Fitting a nanobody to the chi subunit of DNA polymerase III

A tryptophan on a helix, followed by a loop bearing phenylalanine, isoleucine and proline, marks the site considered here on DNA polymerase III subunit chi from Thiopseudomonas alkaliphila. The binder is a nanobody, and both chains are numbered sequentially, without an antibody numbering scheme. Nothing here is measured: structures and outcomes alike are computed.

Target sequence: MRVEFYVLPSQDNADRLRAACRLAVKAWRANWPTIIRCADEAEAETVNQLLWTFRSDCFIPHDLITENPQSPVLIASDHSLPNNQGLLISLHPTPYAEPNHFSRIIEIVNQAPNTLQQCRQNFVHYRKLQLNPQRVEL

Starting nanobody: EVQLVESGGGLVQAGESLRLSCAASGSTFPIKIGGWYRQPPGKQREGVAAIFSDGSTKYAESVKGRFAISKANAKNTVYLQMNSLRPEDTAVYYCKVDIGKTNYWGQGTQVTVSS

Backbone model:
């Protein structure tokens, strides 16, 4: 199990969403089951639309978890998530309750003050679970 | 309840054309985003073409210049015109449409291109 915090230089939440989409494309190309966990349903709808449009050269198959839970790329918010041993890309302010459902967790954060505070809390949470979280500056 | 009916697949020889249709029934809302994906034998499902509410389109590099996506809002139908078909275009083709705030997938239609 790997837990990483990808830290973006901007304060703009749109950059976090685009980074999540770029990671989802990389994971899909590597045949990793992937879930993007959003803060709420509104953010999930935004990510769903963004995955259609954010790249000029490809668009990957994706679904809201409520629509097609079998999709290789799922978009969720406060849902119960399947144990697929894949990648969790988190935009959500708090950690998922069962991190052992995934082989890899990437928290996407930036320089916005509230997001940084949530990041510190989540980092401590993973450390207490002895998951040895790592920071990756982008 | 929304149902998608795909049609137009089949067996053709390389260089020929097919036109796929995906009709949405049971919806009072128009298609906001229409798309086609394909799953070649033994491979992952991949995006082929999309058309958006403003009429703009997007294509995978492998099909640009050969495939054309369109929609007929009055019929709630998305089309994929496939010209100059190649054996590597052989796949099950799926439509995916965004209607209201919900995405729907078709059941798939087989396209087989022989050399």
């Amino acid at each position: 199990m790997r837990v990483e915090f990808y830290v973006l230089p901007s304060q703009d939440n749109a950059d976090r969403l685009r980074a999540a989409c770029r990671l989802a494309v990389k994971a899909w190309r590597a045949n990793w089951p992937t879930i993007i966990r959003c803060a709420d349903e509104a953010e999930a709808e935004t990510v769903n639309q963004l995955l259609w449009t954010f790249r000029s050269d490809c668009f990957i198959p994706h679904d809201l978890i409520t629509e097609n839970p079998q999709s290789p790329v799922l978009i969720a918010s406060d849902h119960s998530l399947p144990n697929n041993q894949g990648l969790l890309i988190s935009l959500h302010p708090t950690p998922y309750a069962e991190p052992n459902h995934f082989s890899r967790i990437i928290e996407i954060v930036n320089q916005a003050p509230n997001t940084l505070q949530q990041c510190r809390q989540n980092f401590v949470h993973y450390r207490k679970l002895q998951l040895n979280p790592q920071r990756v500056e982008l | 309840e929304v149902q998608l009916v795909e049609s137009g697949g089949g067996l053709v020889q390389a260089g020929e054309s097919l036109r796929l249709s995906c009709a949405a029934s049971g919806s009072t809302f128009p298609i906001k985003i229409g798309g086609w994906y394909r799953q070649p034998p033994g491979k992952q499902r991949e995006g082929v073409a999309a058309i958006f509410s403003d009429g703009s389109t997007k294509y995978a590099e492998s099909v640009k210049g050969r495939f054309a996506i369109s929609k007929a809002n009055a019929k709630n139908t998305v089309y994929l015109q496939m010209n100059s078909l190649r054996p590597e275009d052989t796949a099950v083709y799926y439509c995916k449409v965004d209607i209201g705030k919900t995405n729907y997938w078709g059941q798939g239609t087989q396209v087989t291109v022989s050399s």

The tryptophan is target Trp52. At the start, nanobody Ile33, Tyr37, Ala50, Phe52 and Lys96 surround it, while Lys58 and Lys96 form hydrogen bonds to the target backbone. Each step alters the incumbent, the best design so far, and is judged against it. Substitutions always refer to the nanobody.

The first step, Asn103→Arg in CDR3, ranks worse. The asparagine forms hydrogen bonds to target Asn48 and Glu67, whereas the arginine variant cannot be placed reliably. A nearby glutamate is apparently not enough to make a long, positive side chain welcome.

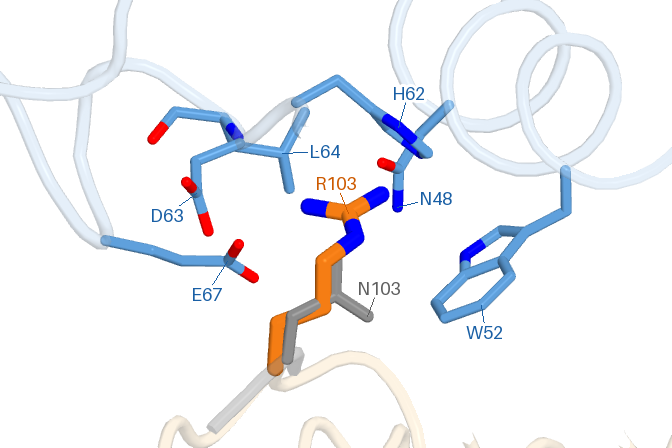
Asn103→Arg overlaid on the earlier pose near target Asn48 and Glu67, with the old side chain gray, the new one orange and target residues blue. In every panel, a dashed line is a polar contact in that particular model; only those that persist from model to model count as bonds in the text.

With Thr28→Asp in CDR1, predicted binding is essentially unchanged. Neither residue makes lasting contact with the target, so the added charge presumably faces solvent. The starting design stays.

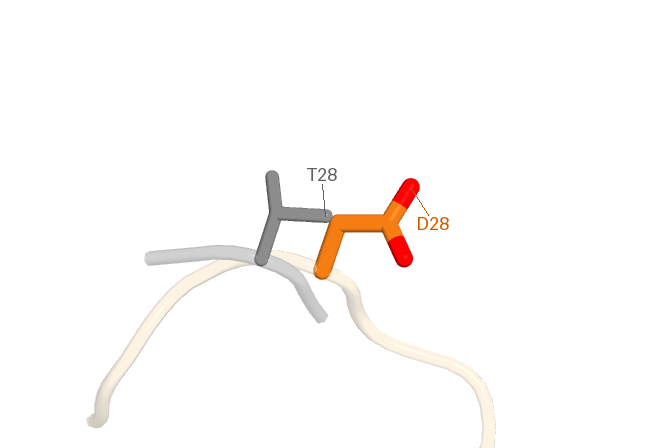
Thr28→Asp, with no target residue close enough to draw.

Lys96→Tyr and Asn103→Lys, made together in CDR3, rank worse. Lys96 lies along target Trp52 and donates a hydrogen bond to the backbone of His62, pairing a greasy stem with a polar tip in a way a rigid ring may not copy. The variant has no dependable pose, and either substitution could be responsible.

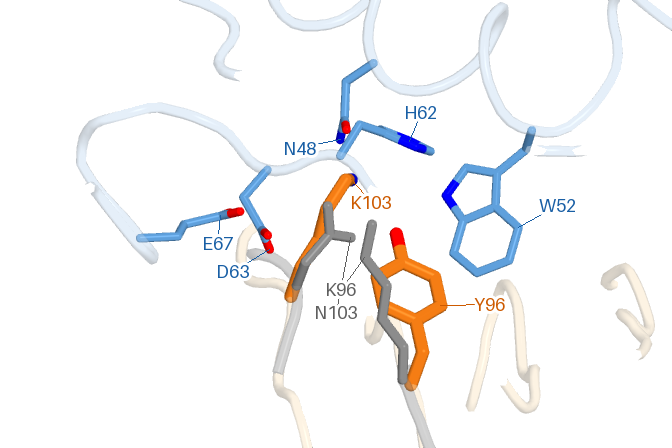
Lys96→Tyr and Asn103→Lys overlaid on the earlier pose near target Trp52, His62 and Glu67.

Predicted binding is weaker for Ile33→Trp in CDR1 combined with Asn103→Thr. A bulky indole replaces the isoleucine resting on target Trp52, and threonine may be too short for the asparagine's hydrogen bonds. With the variant's placement uncertain, both explanations remain conjecture.

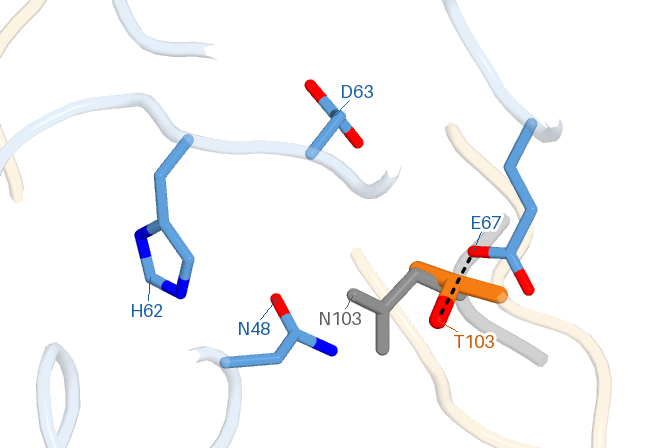
Asn103→Thr near target Asn48, His62, Asp63 and Glu67.

The next step pairs Lys32→Arg in CDR1 with Asp98→Gln in CDR3, and it ranks better. Neither original residue has a steady partner. Now Arg32 grazes target Gln49, and Gln98 forms a hydrogen bond to it. A longer, neutral amide plausibly suits this polar patch, although the gain belongs to the pair. Both enter the incumbent.

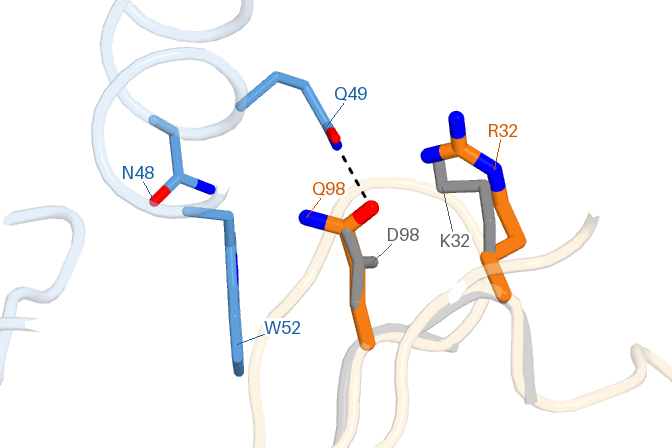
Lys32→Arg and Asp98→Gln near target Asn48, Gln49 and Trp52.

Lys96→His with Asn103→Arg ranks far worse. Histidine lacks the reach with which lysine meets the backbone of target His62, and the asparagine that bonds to Asn48 is gone too. No reliable complex emerges. Arginine has already cost something alone, so the histidine's share is unclear.

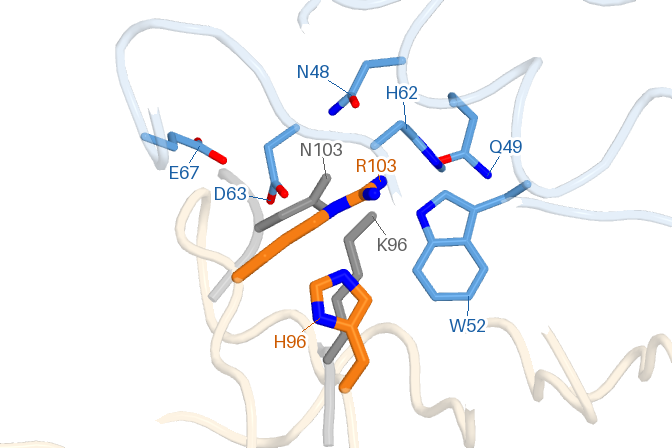
Lys96→His and Asn103→Arg near target Asn48, Trp52, His62 and Glu67.

Lys58→Trp in CDR2 makes predicted binding much weaker. In this incumbent the lysine lies against target Phe59 and bonds to the backbone of Thr53 and Arg55. An ammonium group can serve several carbonyl oxygens at once, which an indole cannot, and that may be why the variant finds no settled position.

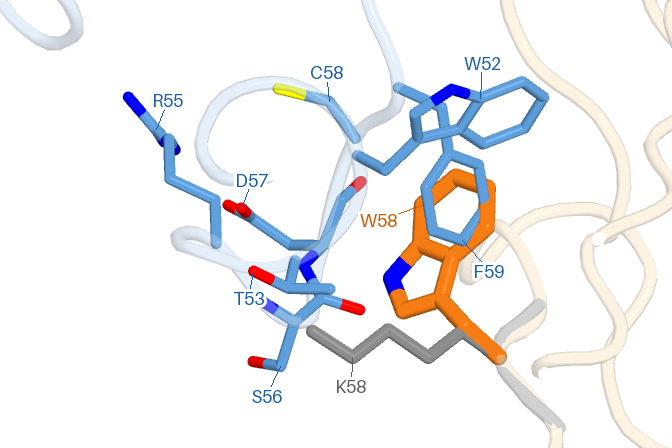
Lys58→Trp overlaid on the earlier pose beside target Thr53, Arg55 and Phe59.

After Asn103→Tyr, predicted binding is stronger. The hydrogen bond to target Asn48 disappears, but the ring settles against Trp52 and the backbone bond to Glu67 survives. Elsewhere, nanobody Lys96 gains a salt bridge to target Asp63, while Gln98 loses its bond to target Gln49 and Lys101 its salt bridge to target Glu45. The new contacts seem to outweigh the lost ones, and bulk alone is evidently no obstacle here. Tyr103 is carried forward.

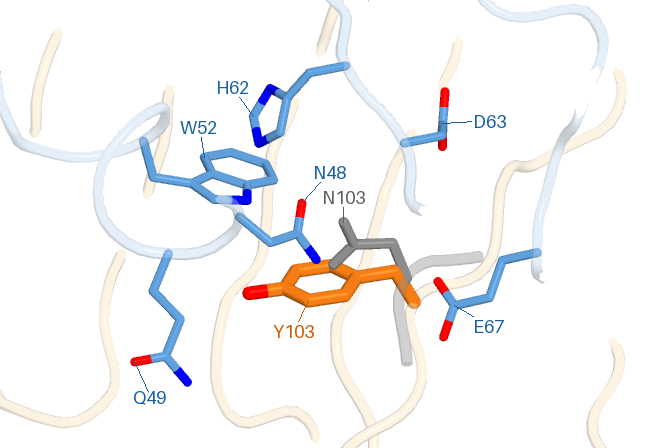
Asn103→Tyr near target Asn48, Trp52 and Glu67.

Thr102→Val in CDR3 ranks worse. Both side chains only brush target Glu67, and nanobody Tyr103 even gains contact with that glutamate. The contacts do not explain the loss, though a hydroxyl may suit this polar edge better than a methyl.

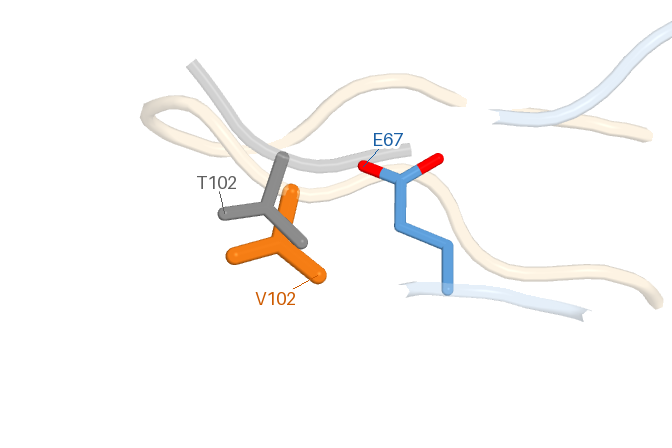
Thr102→Val beside target Glu67.

For Gly35→Trp in CDR1, predicted binding is far weaker. The glycine sits just within reach of target Trp52, and the variant has no trustworthy pose. The absence of a side chain probably leaves room that the target's indole needs.

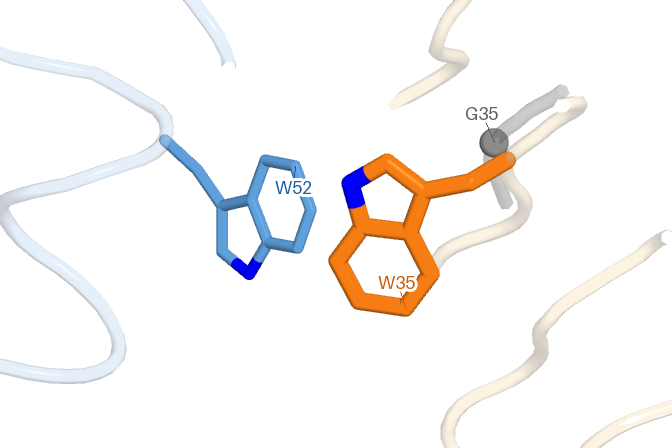
Gly35→Trp beside target Trp52.

The Gln98→Leu variant ranks far worse. In the incumbent, the glutamine only skims target Gln49, while the leucine makes slight contact with Trp28, in another part of the site. This suggests a shifted binding arrangement, but the loss of so light a contact does not itself explain the size of the drop.

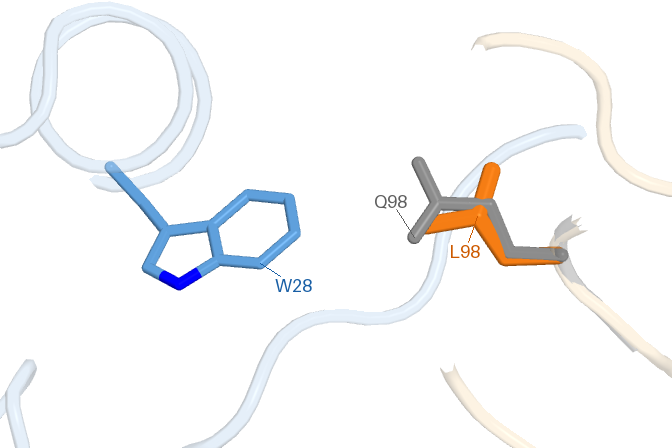
Gln98→Leu near target Trp28, with the old binder overlaid on the new pose.

Tyr103→Gln ranks better. Ring contact with target Trp52 gives way to a hydrogen bond to that residue, and the backbone bond to Glu67 persists. Nanobody Gln98 also recovers its bond to target Gln49, and nanobody Tyr37 gains contact with target Ile60. A neutral amide longer than asparagine appears to reach the tryptophan while letting its neighbors settle. Gln103 joins the incumbent.

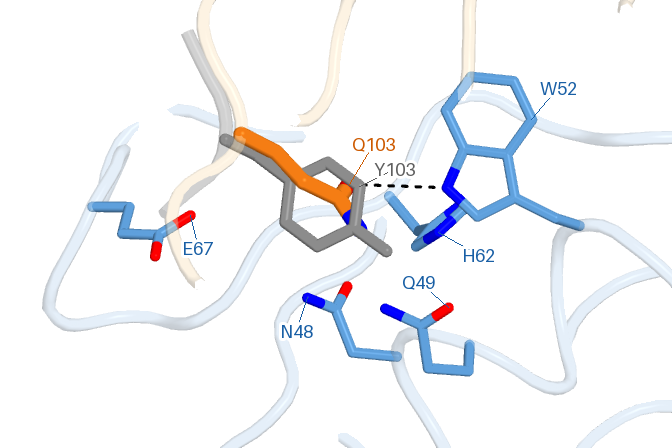
Tyr103→Gln near target Gln49, Trp52 and Glu67.

Pro30→Ala in CDR1 leaves the ranking about level. Neither residue engages the target steadily, and the loop seems to tolerate losing the proline's rigidity. The incumbent keeps its proline.

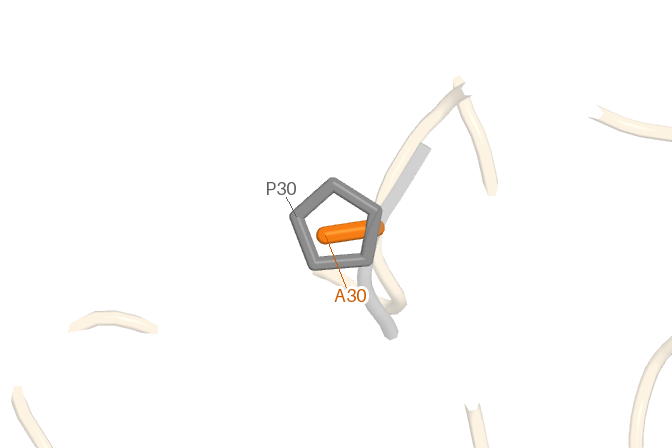
Pro30→Ala, with no target residue within drawing range.

Combining Lys58→Trp with Lys96→Arg gives much weaker predicted binding. Lys58 now bonds to the backbone of target Trp52, Arg55 and Cys58, and Lys96 engages His62 and Asp63. Replacing both leaves the pose unresolved. The tryptophan was very costly alone, so this step says little about the arginine.

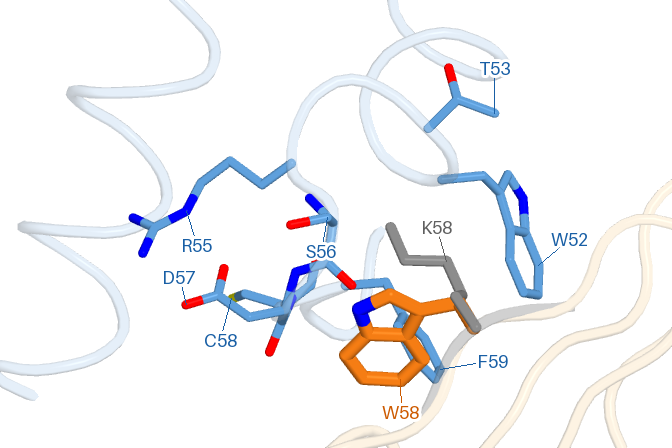
Lys58→Trp overlaid on the earlier pose beside target Trp52, Arg55, Cys58 and Phe59.

Ile33→Val together with Phe52→Trp in CDR2 ranks far worse. Both original residues press against target Trp52, and the phenylalanine also meets Thr53. Shrinking one wall of this pocket while enlarging another may spoil its shape, but the variant docks too uncertainly to show how, and neither substitution is isolated.

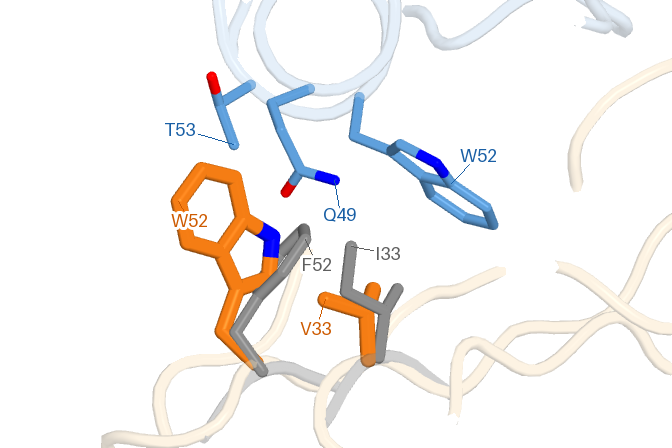
Ile33→Val and Phe52→Trp overlaid on the earlier pose near target Gln49, Trp52 and Thr53.

With Lys96→Arg alone, predicted binding is far weaker. Arginine keeps the contact with target Trp52, the hydrogen bond to the His62 backbone and the salt bridge to Asp63, so the contacts offer no explanation. Its broad guanidinium group may fit less comfortably than lysine's compact tip.

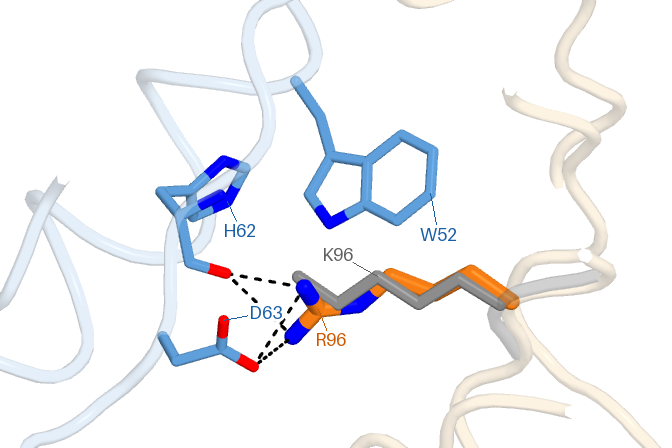
Lys96→Arg near target Trp52, His62 and Asp63.

Ile33→Thr paired with Ala50→Gly in CDR2 ranks far worse. The isoleucine covers part of target Trp52, and the alanine's methyl touches both Trp52 and Phe59. No credible pose results, plausibly because both substitutions strip nonpolar surface from around these rings, though their separate effects are unknown.

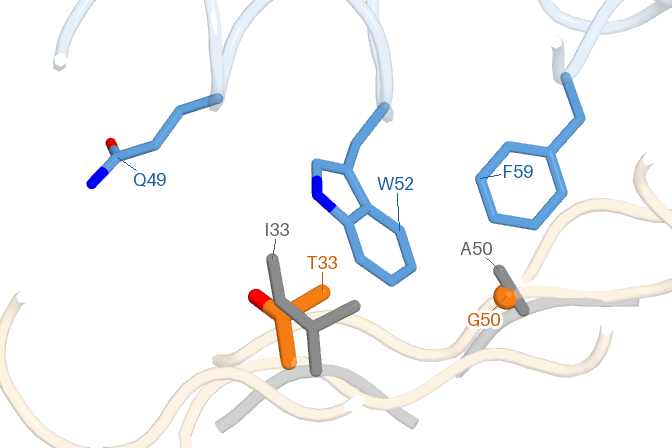
Ile33→Thr and Ala50→Gly near target Gln49, Trp52 and Phe59.

The best design overall is the incumbent formed by Tyr103→Gln. It differs from the start by Lys32→Arg, Asp98→Gln and Asn103→Gln, ranks far better, and has a confidently predicted interface.

Final nanobody: EVQLVESGGGLVQAGESLRLSCAASGSTFPIRIGGWYRQPPGKQREGVAAIFSDGSTKYAESVKGRFAISKANAKNTVYLQMNSLRPEDTAVYYCKVQIGKTQYWGQGTQVTVSS

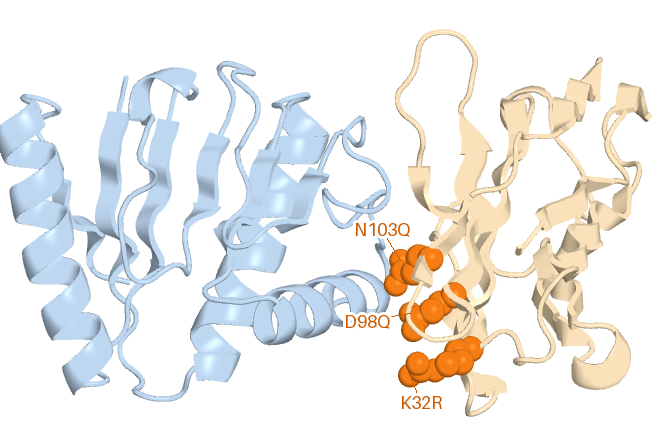
The final complex, with the target pale blue, the nanobody pale orange and side chains that differ from the start as orange spheres.

The predictions favor a close-fitting, mostly nonpolar pocket for target Trp52 and Phe59, built from nanobody Ile33, Tyr37, Ala50 and Phe52, with glycine leaving space at position 35. They favor lysine at nanobody positions 58 and 96, where a slender stem lies along an aromatic ring and the tip reaches the target backbone and, for Lys96, target Asp63. Nanobody Gln44 and Glu46 against target Trp28, and nanobody Trp105 against target Pro61 and Asp63, complete the modelled interface, though no step tests them.

Around this core, neutral polar side chains are preferred: glutamine at 98 for target Gln49, threonine at 102 beside target Glu67, and glutamine at 103 for target Trp52, ahead of tyrosine and then asparagine. The substitutions tried at 28 and 30 matter little. The predictions argue against tryptophan at 35 or 58, arginine at 96 or 103, nonpolar replacements at 98 or 102, and, on the evidence of paired substitutions only, resizing the walls of the pocket.